The target is a cytokinin riboside 5'-monophosphate phosphoribohydrolase from Bacteroidota: MLHIGIYCSASTHIDPLFRDSAIKLATWMGQQHLTLINGGSNQGLMAIMSRTIQEQGGHSIGVIPKNFKARGWFSPYTDETVFVDDLSERKDVIKERSDVLVAFPGGIGTLDEFFDAWASFNLGFHDKPILLVNINGFYDPLITFLDSLKTARFTHDFLPNPLTIVHSVDACIDYLSERMTRPA

The starting binder is an antibody Fv, numbered sequentially along each chain: VH: QVQLVESGGGSVQPGRSLRLSCEASGFKISDYDMHWVRQPPGKGLEWVSSITRYTGFIAYADSVKGRFTISRDNARNSLYLQMNSLRLEDTAFYYCAKEGSEGDSVLGELEYWGQGTLVTVSS VL: QSVLTQPPSASGTPGQRVTISCSGSSSDLDNNFVYWYQQLPGTAPKLLIYRDDQRPSGVPDRFSGSRSGTSASLAISGLRSEDEADYYCAAPLNKRNQPHVFGTGTKVTVL

The predicted pose of the binder on its target:
């Protein structure tokens, strides 16, 4: 059973384009009986995806700092809840429990998780593939800046390259579908 | 302003059918989870059925499953409850309720309620 | 099926504080917020408190909610005759056949 870690926003009032894209991905994952692993927030795309996957027959795991539980900042739409001490442990648990790591459009927290996953892969701490989902060019400025890091020689091409960039939810689904048929 | 108006209630014999309607104004019903909740006269509230905004996922209370069908018509901005094989214990006021949404947050409150329509099932 | 238990009645004189309890199982309430509805005679329920202790716009601050474990409480300070109503606690549940549970209800009488 494929376990997919998804980094995404907990912000409210998200553009419907990103909401509709998140629903499409989570609907497909639920219909495939896949497992979602995320930060377990009761807000934003994070909450929407957890709810949608449960409604559609999938499994949802939330990884939540203990102090967020005391504040009620966690989703009731989790089949399993993992409580952790801080944000660093949260990132470690999501990486450990996931077969694939997916960065959906989001803010600073999403980028923190994405770069943690990529840097730790490059340093040999895990072997998980990483997918950046660039819906409607949302990540175009970031991708341009990342190219400049190579030009300025602040980084180089690591082999194997863990990162795949896709530009639509359909491409994200195609990528995940292909991995469902591969041996772990 | 948000308003929900139920209709279609009445008196029927056991085993018969009724169709309840709920016309919404001030919001699109497809954008919110919508619920039917009932209250037997002089008694408490009981959740009956819901349809969700994102996937249109439909849920029923065990007491009505197989007999009641929830649906919505986005063009008429209306919610429906088809009630078949009615029983004495289905006698209640039936309320249409809109679940709240603070942005895309999961809140769980039934923010707005209609005034209800009475269904009486008696021999 | 899940149940939230409330006292069937509570009473007070004008100006007094009345408290209504609501209790449920840990499986129903540990990870869920409690909310409260007011039902005036002959009317539909109205949202009074959400997320344990938050007031919607337009609800006077003499209504307050609180939570301790599997027990929730609604308090009415400065009781007024117009507060005479039925009060229901409720919780959203992650159950396909019962996504909401309502309390048994409390009739508040103003003496």
């Amino acid at each position: 059973m494929l376990h997919i870690g998804i980094y995404c926003s907990a912000s409210t009032h998200i553009d419907p384009l990103f909401r509709d894209s998140a629903i499409k991905l989570a609907t497909w994952m639920g219909q495939q009986h896949l497992t979602l692993i995320n930060g377990g927030s009761n807000q934003g795309l994070m909450a929407i995806m957890s709810r949608t996957i449960q409604e559609q027959g999938g499994h949802s795991i939330g990884v939540i700092p203990k102090n967020f539980k005391a504040r009620g900042w966690f989703s009731p739409y989790t089949d399993e809840t993992v409580f952790v001490d801080d944000l660093s442990e949260r990132k470690d648990v999501i990486k450990e429990r996931s077969d694939v790591l997916v960065a959906f459009p989001g803010g600073i927290g999403t980028l923190d998780e994405f770069f943690d996953a990529w840097a730790s892969f490059n340093l040999g701490f895990h072997d998980k593939p990483i997918l950046l989902v660039n819906i409607n060019g949302f990540y175009d400025p970031l991708i341009t800046f990342l190219d400049s890091l190579k030009t300025a020689r602040f980084t180089h091409d690591f082999l194997p390259n863990p990162l795949t960039i896709v530009h639509s939810v359909d491409a994200c689904i195609d990528y995940l579908s292909e991995r469902m048929t591969r041996p772990a | 302003q948000v308003q929900l108006v139920e209709s279609g209630g009445g008196s029927v014999q056991p085993g018969r059918s009724l169709r309840l309607s709920c016309e919404a104004s001030g919001f699109k019903i497809s954008d919110y989870d919508m619920h039917w909740v009932r209250q037997p006269p002089g008694k408490g509230l009981e959740w009956v059925s819901s349809i969700t905004r994102y996937t249109g996922f439909i849920a029923y209370a065990d007491s009505v499953k197989g007999r009641f069908t929830i649906s919505r018509d986005n063009a008429r901005n209306s919610l429906y409850l088809q009630m078949n094989s009615l029983r004495l214990e289905d006698t209640a006021f039936y309320y249409c309720a809109k679940e709240g949404s603070e942005g895309d947050s999961v809140l769980g409150e039934l923010e707005y309620w209609g005034q209800g329509t009475l269904v009486t099932v008696s021999s | 099926q899940s149940v939230l238990t409330q006292p069937p009645s509570a009473s007070g004189t004008p100006g007094q504080r009345v408290t209504i309890s609501c209790s449920g199982s840990s499986s129903d309430l540990d990870n869920n917020f409690v909310y409260w509805y007011q039902q005036l005679p002959g009317t539909a329920p109205k949202l009074l408190i959400y997320r344990d202790d938050q007031r919607p716009s337009g609800v006077p601050d003499r209504f307050s909610g609180s939570r301790s474990g599997t027990s929730a409480s609604l308090a009415i300070s400065g009781l007024r005759s117009e507060d005479e109503a039925d009060y229901y606690c409720a919780a959203p549940l992650n159950k396909r056949n019962q996504p909401h549970v309502f309390g048994t209800g409390t009739k508040v009488t103003v003496l």

The site combines a helical surface with neighbouring loops. Heavy-chain residues meet the target's Ile23, Ile48, Arg51 and Glu55, with CDR-H3 reaching Asn42 and Tyr77, while the light chain meets the target's Gln54, Gly72 and Phe74. All structures and binding effects here come from calculation, not experiment. Each round is compared with the parent, the best design so far.

Round 1 combines heavy-chain Lys28Thr/Tyr54Phe with light-chain Asn94Lys and gives a poorer predicted binder. In the parent, Lys28 has no steady contact, Tyr54 rests against the target's Ile23 and Ile48, and Asn94 hydrogen-bonds to its Gln54. The variant cannot be placed reliably, so its contacts are unknown and no mutation can be singled out.

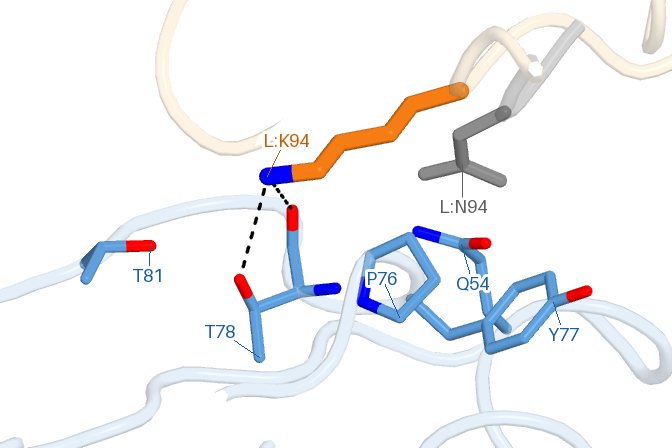
Light-chain Asn94Lys near target Gln54 and Tyr77, with the old side chain gray, the new one orange and target residues blue. The close-ups each come from a single predicted structure, whose polar contacts are dashed; the discussion ignores those that don't recur across predictions.

Round 2, heavy-chain Thr55Ala/Gly103Trp with light-chain Arg96Pro, is also a poorer predicted binder. Thr55 and Arg96 hydrogen-bond to the target's Glu55 and Gln54 backbone respectively, which alanine and proline side chains cannot do. Tryptophan adds bulk where Gly103 skims the target's Thr12 and His13. Any of these could explain the uncertain pose.

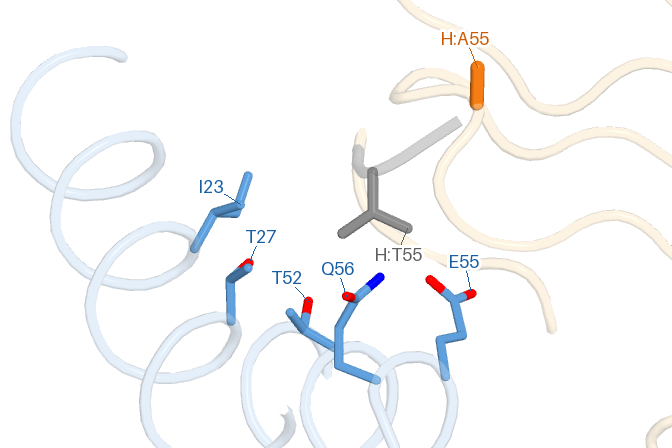
Heavy-chain Thr55Ala, laid onto the parent's pose, near target Thr52, Glu55 and Gln56.

In round 3, heavy-chain Asp104Phe alone makes a poorer predicted binder. Asp104 lies against the target's Ile48, which might seem to invite a hydrophobic partner, yet the variant has no dependable pose. The aspartate may matter for its charge or for the shape it gives CDR-H3.

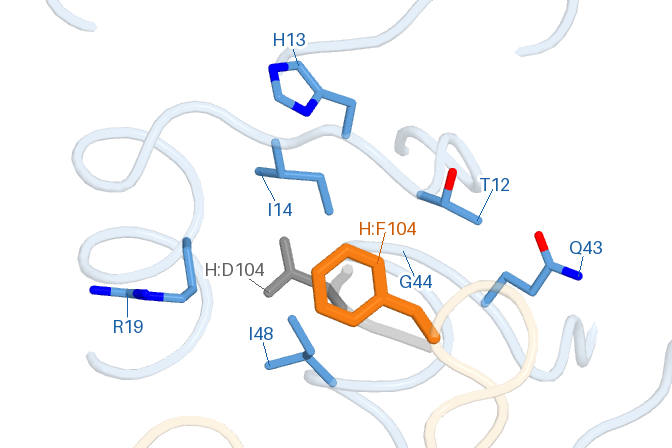
Heavy-chain Asp104Phe near target Ile14, Arg19 and Ile48.

Round 4 tests heavy-chain Tyr54Phe by itself, and the result is a poorer predicted binder. The ring that meets the target's Ile23 and Ile48 remains and only the hydroxyl goes, but the placement becomes doubtful. The parent's contacts do not explain this sensitivity.

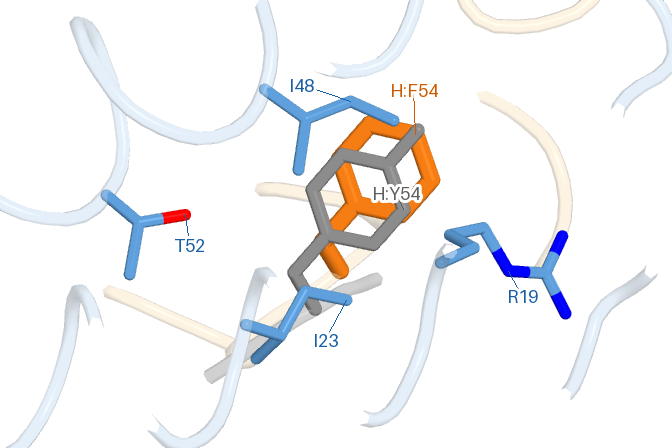
Heavy-chain Tyr54Phe near target Arg19, Ile23 and Ile48.

Heavy-chain Phe57Lys/Asp104Lys with light-chain Asn94Phe, in round 5, yields a poorer predicted binder. The mutations remove a ring lying against the target's Glu55, reverse the charge beside its Ile48, and take away the amide that bonds to its Gln54. Lys57 could in principle pair with that glutamate, but no trustworthy pose emerges to show it.

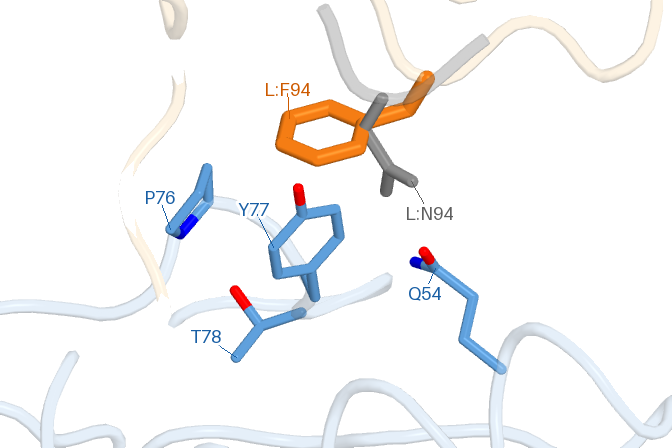
Light-chain Asn94Phe near target Gln54, Tyr77 and Thr78.

Round 6 brings heavy-chain Asp33Asn/Tyr54Ser/Phe57Glu, a poorer predicted binder. Asparagine cannot keep Asp33's salt bridge with the target's Arg51, serine offers its isoleucines little surface, and Glu57 would put an acid beside its Glu55. All are plausible costs, though the unresolved pose leaves them as inferences.

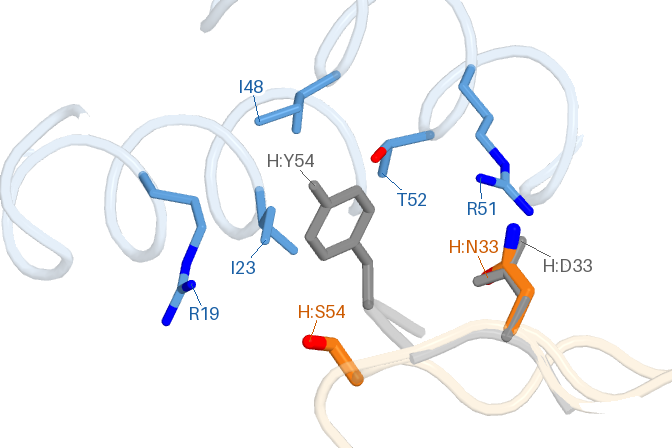
Heavy-chain Tyr54Ser/Asp33Asn, laid onto the parent's pose, near target Ile23, Ile48 and Arg51.

With heavy-chain Tyr54Lys, round 7 produces a poorer predicted binder. A flexible, charged side chain replaces the ring against the target's Ile23 and Ile48, and no convincing complex forms in the model. Since phenylalanine also falls short, the position seems to need tyrosine's particular combination of ring and hydroxyl.

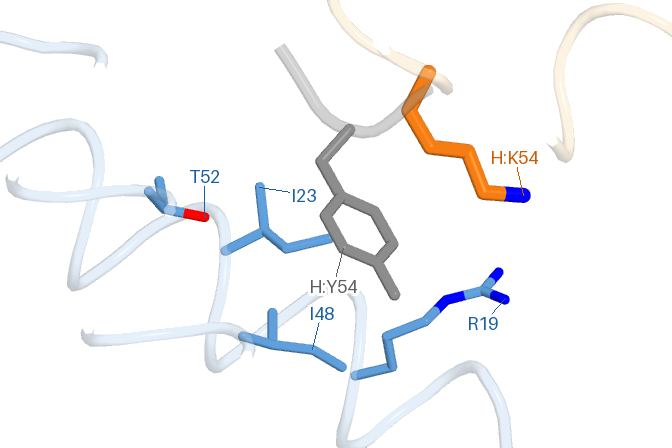
Heavy-chain Tyr54Lys, laid onto the parent's pose, near target Arg19, Ile23 and Ile48.

Round 8, heavy-chain Asp104Thr, is a poorer predicted binder too. Threonine keeps a small polar group where aspartate meets the target's Ile48, yet its pose is unreliable. Phenylalanine, lysine and threonine all lack the carboxylate, which suggests that the acid itself matters.

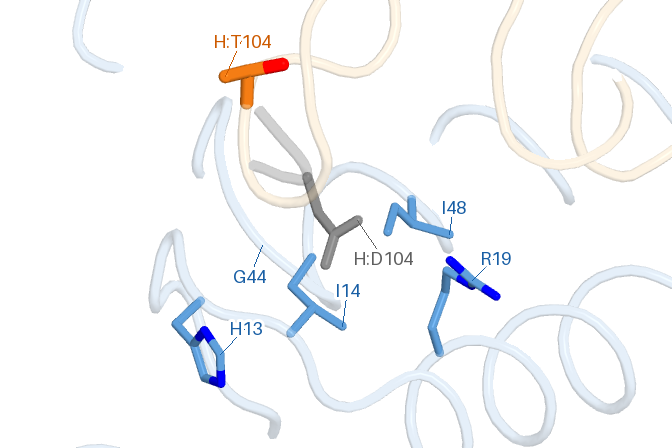
Heavy-chain Asp104Thr near target Ile14, Arg19 and Gly44.

In round 9, heavy-chain Asp33Gln/Tyr54Trp/Ser105Gly gives a poorer predicted binder. It removes the charge paired with the target's Arg51, enlarges the ring against its isoleucines, and loosens the loop where Ser105 grazes its Thr12, Asn42 and Gln43. Without a credible pose, these effects cannot be separated.

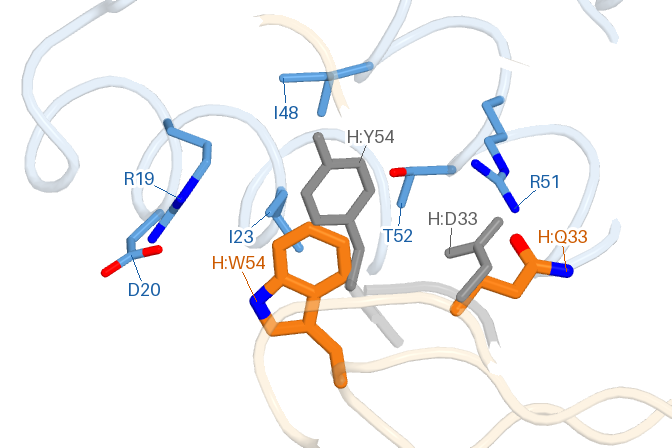
Heavy-chain Tyr54Trp/Asp33Gln, laid onto the parent's pose, near target Ile23, Ile48 and Arg51.

Round 10 joins heavy-chain Phe57Arg to light-chain Asn31Met/Arg96Gln, making a poorer predicted binder. The original residues contact the target's Glu55, Phe74 and Gln54 backbone respectively. Arginine by an acid and methionine by a ring look chemically reasonable, but the combination leaves the antibody's position uncertain. The starting design remains the parent.

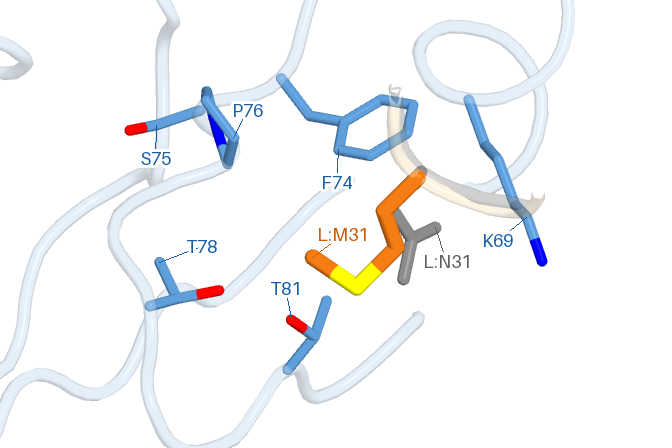
Light-chain Asn31Met, laid onto the parent's pose, near target Lys69, Phe74 and Pro76.

Light-chain Asn32Thr, in round 11, is a far better predicted binder and becomes the parent. Asn32 only brushes the target's Pro76, and threonine lightly touches both Pro76 and Phe74. Its methyl group may suit these nonpolar neighbours, but such faint contact hardly explains the size of the gain. Elsewhere, heavy-chain Asp104 gains a backbone-to-backbone hydrogen bond with the target's Gly44, and heavy-chain Arg53 no longer sits close to the like-charged target Arg51. The benefit may therefore come from a better seating of the whole Fv.

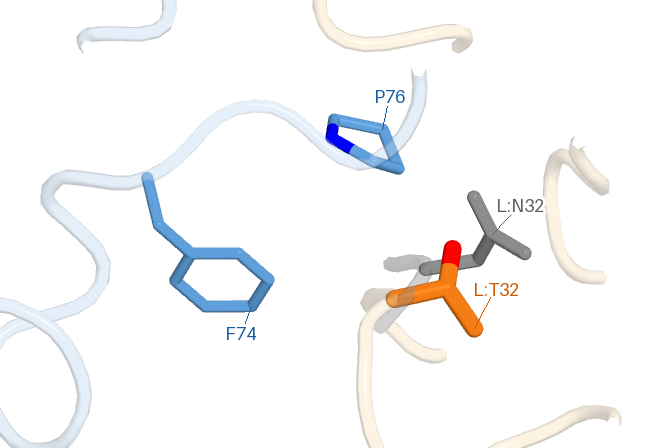
Light-chain Asn32Thr near target Phe74 and Pro76.

Round 12 adds heavy-chain Gly108Ser and light-chain Asn31Ile/Arg96Tyr, and the result is a far poorer predicted binder. In this parent, Asn31 hydrogen-bonds to the target's Lys69, which an isoleucine side chain cannot do. Arg96 bonds to the target's Gln54 backbone, and Gly108 just reaches its Tyr77. The variant has no reliable placement, perhaps through lost bonds or crowding, and is dropped.

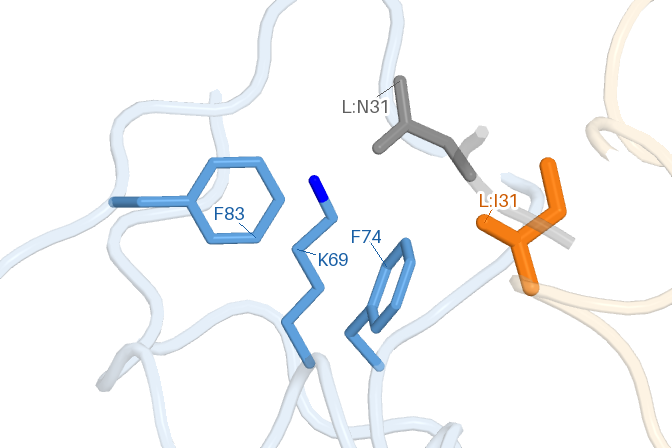
Light-chain Asn31Ile near target Lys69, Phe74 and Phe83.

Round 13, heavy-chain Val106Ile with light-chain Pro92Val/Gln98Asn, is a better predicted binder, and all three mutations carry forward. Ile106 keeps valine's backbone bond with the target's Asn42 and its contacts with Ala47, Arg51 and Tyr77, perhaps filling that space more fully. Val92 lies against the target's Tyr77 as proline did, and position 98 has no steady contact either way. In the heavy chain, Thr52 shifts from the target's Glu55 to Arg51, Asp104 gains a backbone bond with target Thr12, and Ser105 settles against target Gln43. The credit belongs to the set.

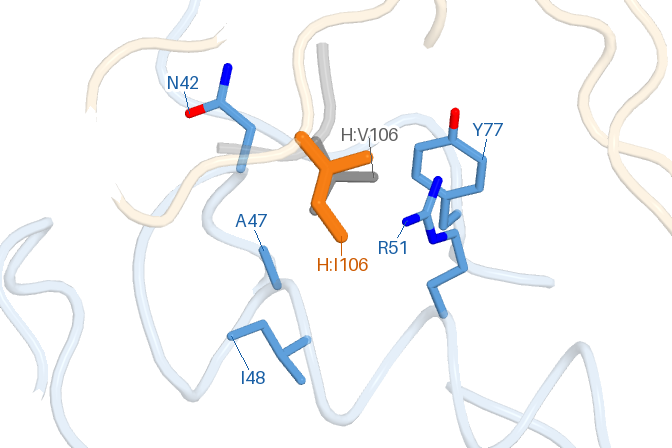
Heavy-chain Val106Ile near target Asn42, Ala47, Arg51 and Tyr77.

In round 14, heavy-chain Leu107Asn makes a poorer predicted binder. Leucine hardly reaches the target's Asn42, whereas asparagine hydrogen-bonds to it, and heavy-chain Thr52 and Thr55 gain bonds to the target's Glu55 and Gln56 respectively. However, Thr52 leaves target Arg51, and heavy-chain Asp104 loses its backbone bond with target Thr12 and its contact with Ile14. The new hydrogen bonds apparently do not repay those losses, and the parent stands.

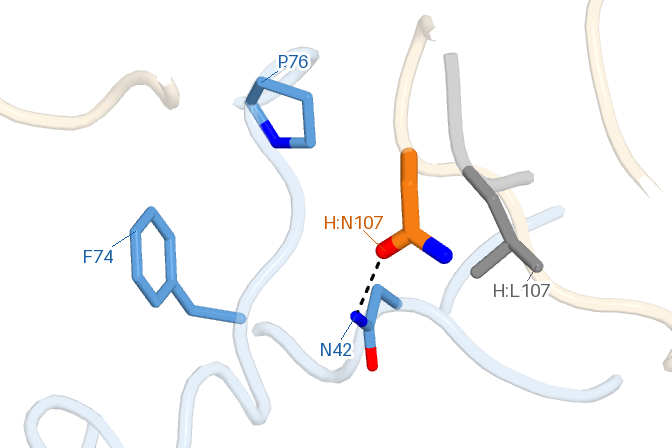
Heavy-chain Leu107Asn near target Asn42, Phe74 and Pro76.

The best design is that of round 13, carrying heavy-chain Val106Ile and light-chain Asn32Thr/Pro92Val/Gln98Asn. It is a far better predicted binder than the start, with a confidently modelled interface: VH: QVQLVESGGGSVQPGRSLRLSCEASGFKISDYDMHWVRQPPGKGLEWVSSITRYTGFIAYADSVKGRFTISRDNARNSLYLQMNSLRLEDTAFYYCAKEGSEGDSILGELEYWGQGTLVTVSS VL: QSVLTQPPSASGTPGQRVTISCSGSSSDLDNTFVYWYQQLPGTAPKLLIYRDDQRPSGVPDRFSGSRSGTSASLAISGLRSEDEADYYCAAVLNKRNNPHVFGTGTKVTVL

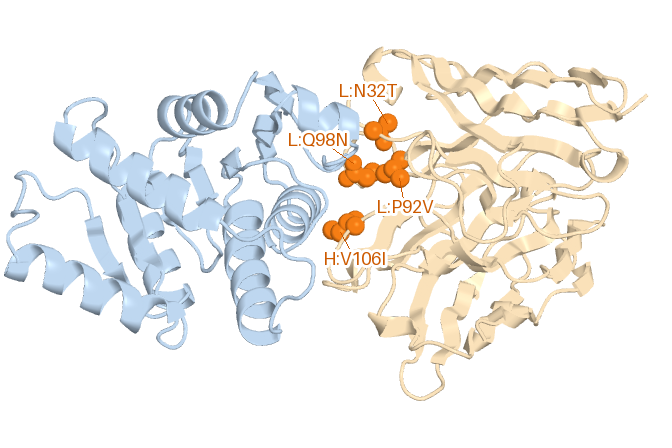
The final complex, with the target pale blue, the binder pale orange and side chains that differ from the start as orange spheres.

Against this target, the predictions favor tyrosine at heavy-chain 54, lying against the target's Arg19, Ile23 and Ile48. They also favor aspartate at heavy-chain 104, which in the final model forms a salt bridge with target Arg19 and hydrogen bonds to the backbone of Thr12, Ile14 and Gly44. The target's Tyr77 suits branched hydrophobic residues at heavy-chain 106 and light-chain 92, and its Phe74 and Pro76 suit threonine at light-chain 32, beside the ring of light-chain Phe33.

Heavy-chain Asp33 pairs with target Arg51, heavy-chain Thr55 and Phe57 meet target Glu55, and light-chain Asn94 bonds to the target's Thr78 backbone. These look worth keeping, though they were only ever mutated in combination. The predictions disfavor replacing heavy-chain Tyr54 or Asp104, even conservatively, and gaining a hydrogen bond at heavy-chain 107 at the cost of CDR-H3's hold on the target's Thr12 and Ile14.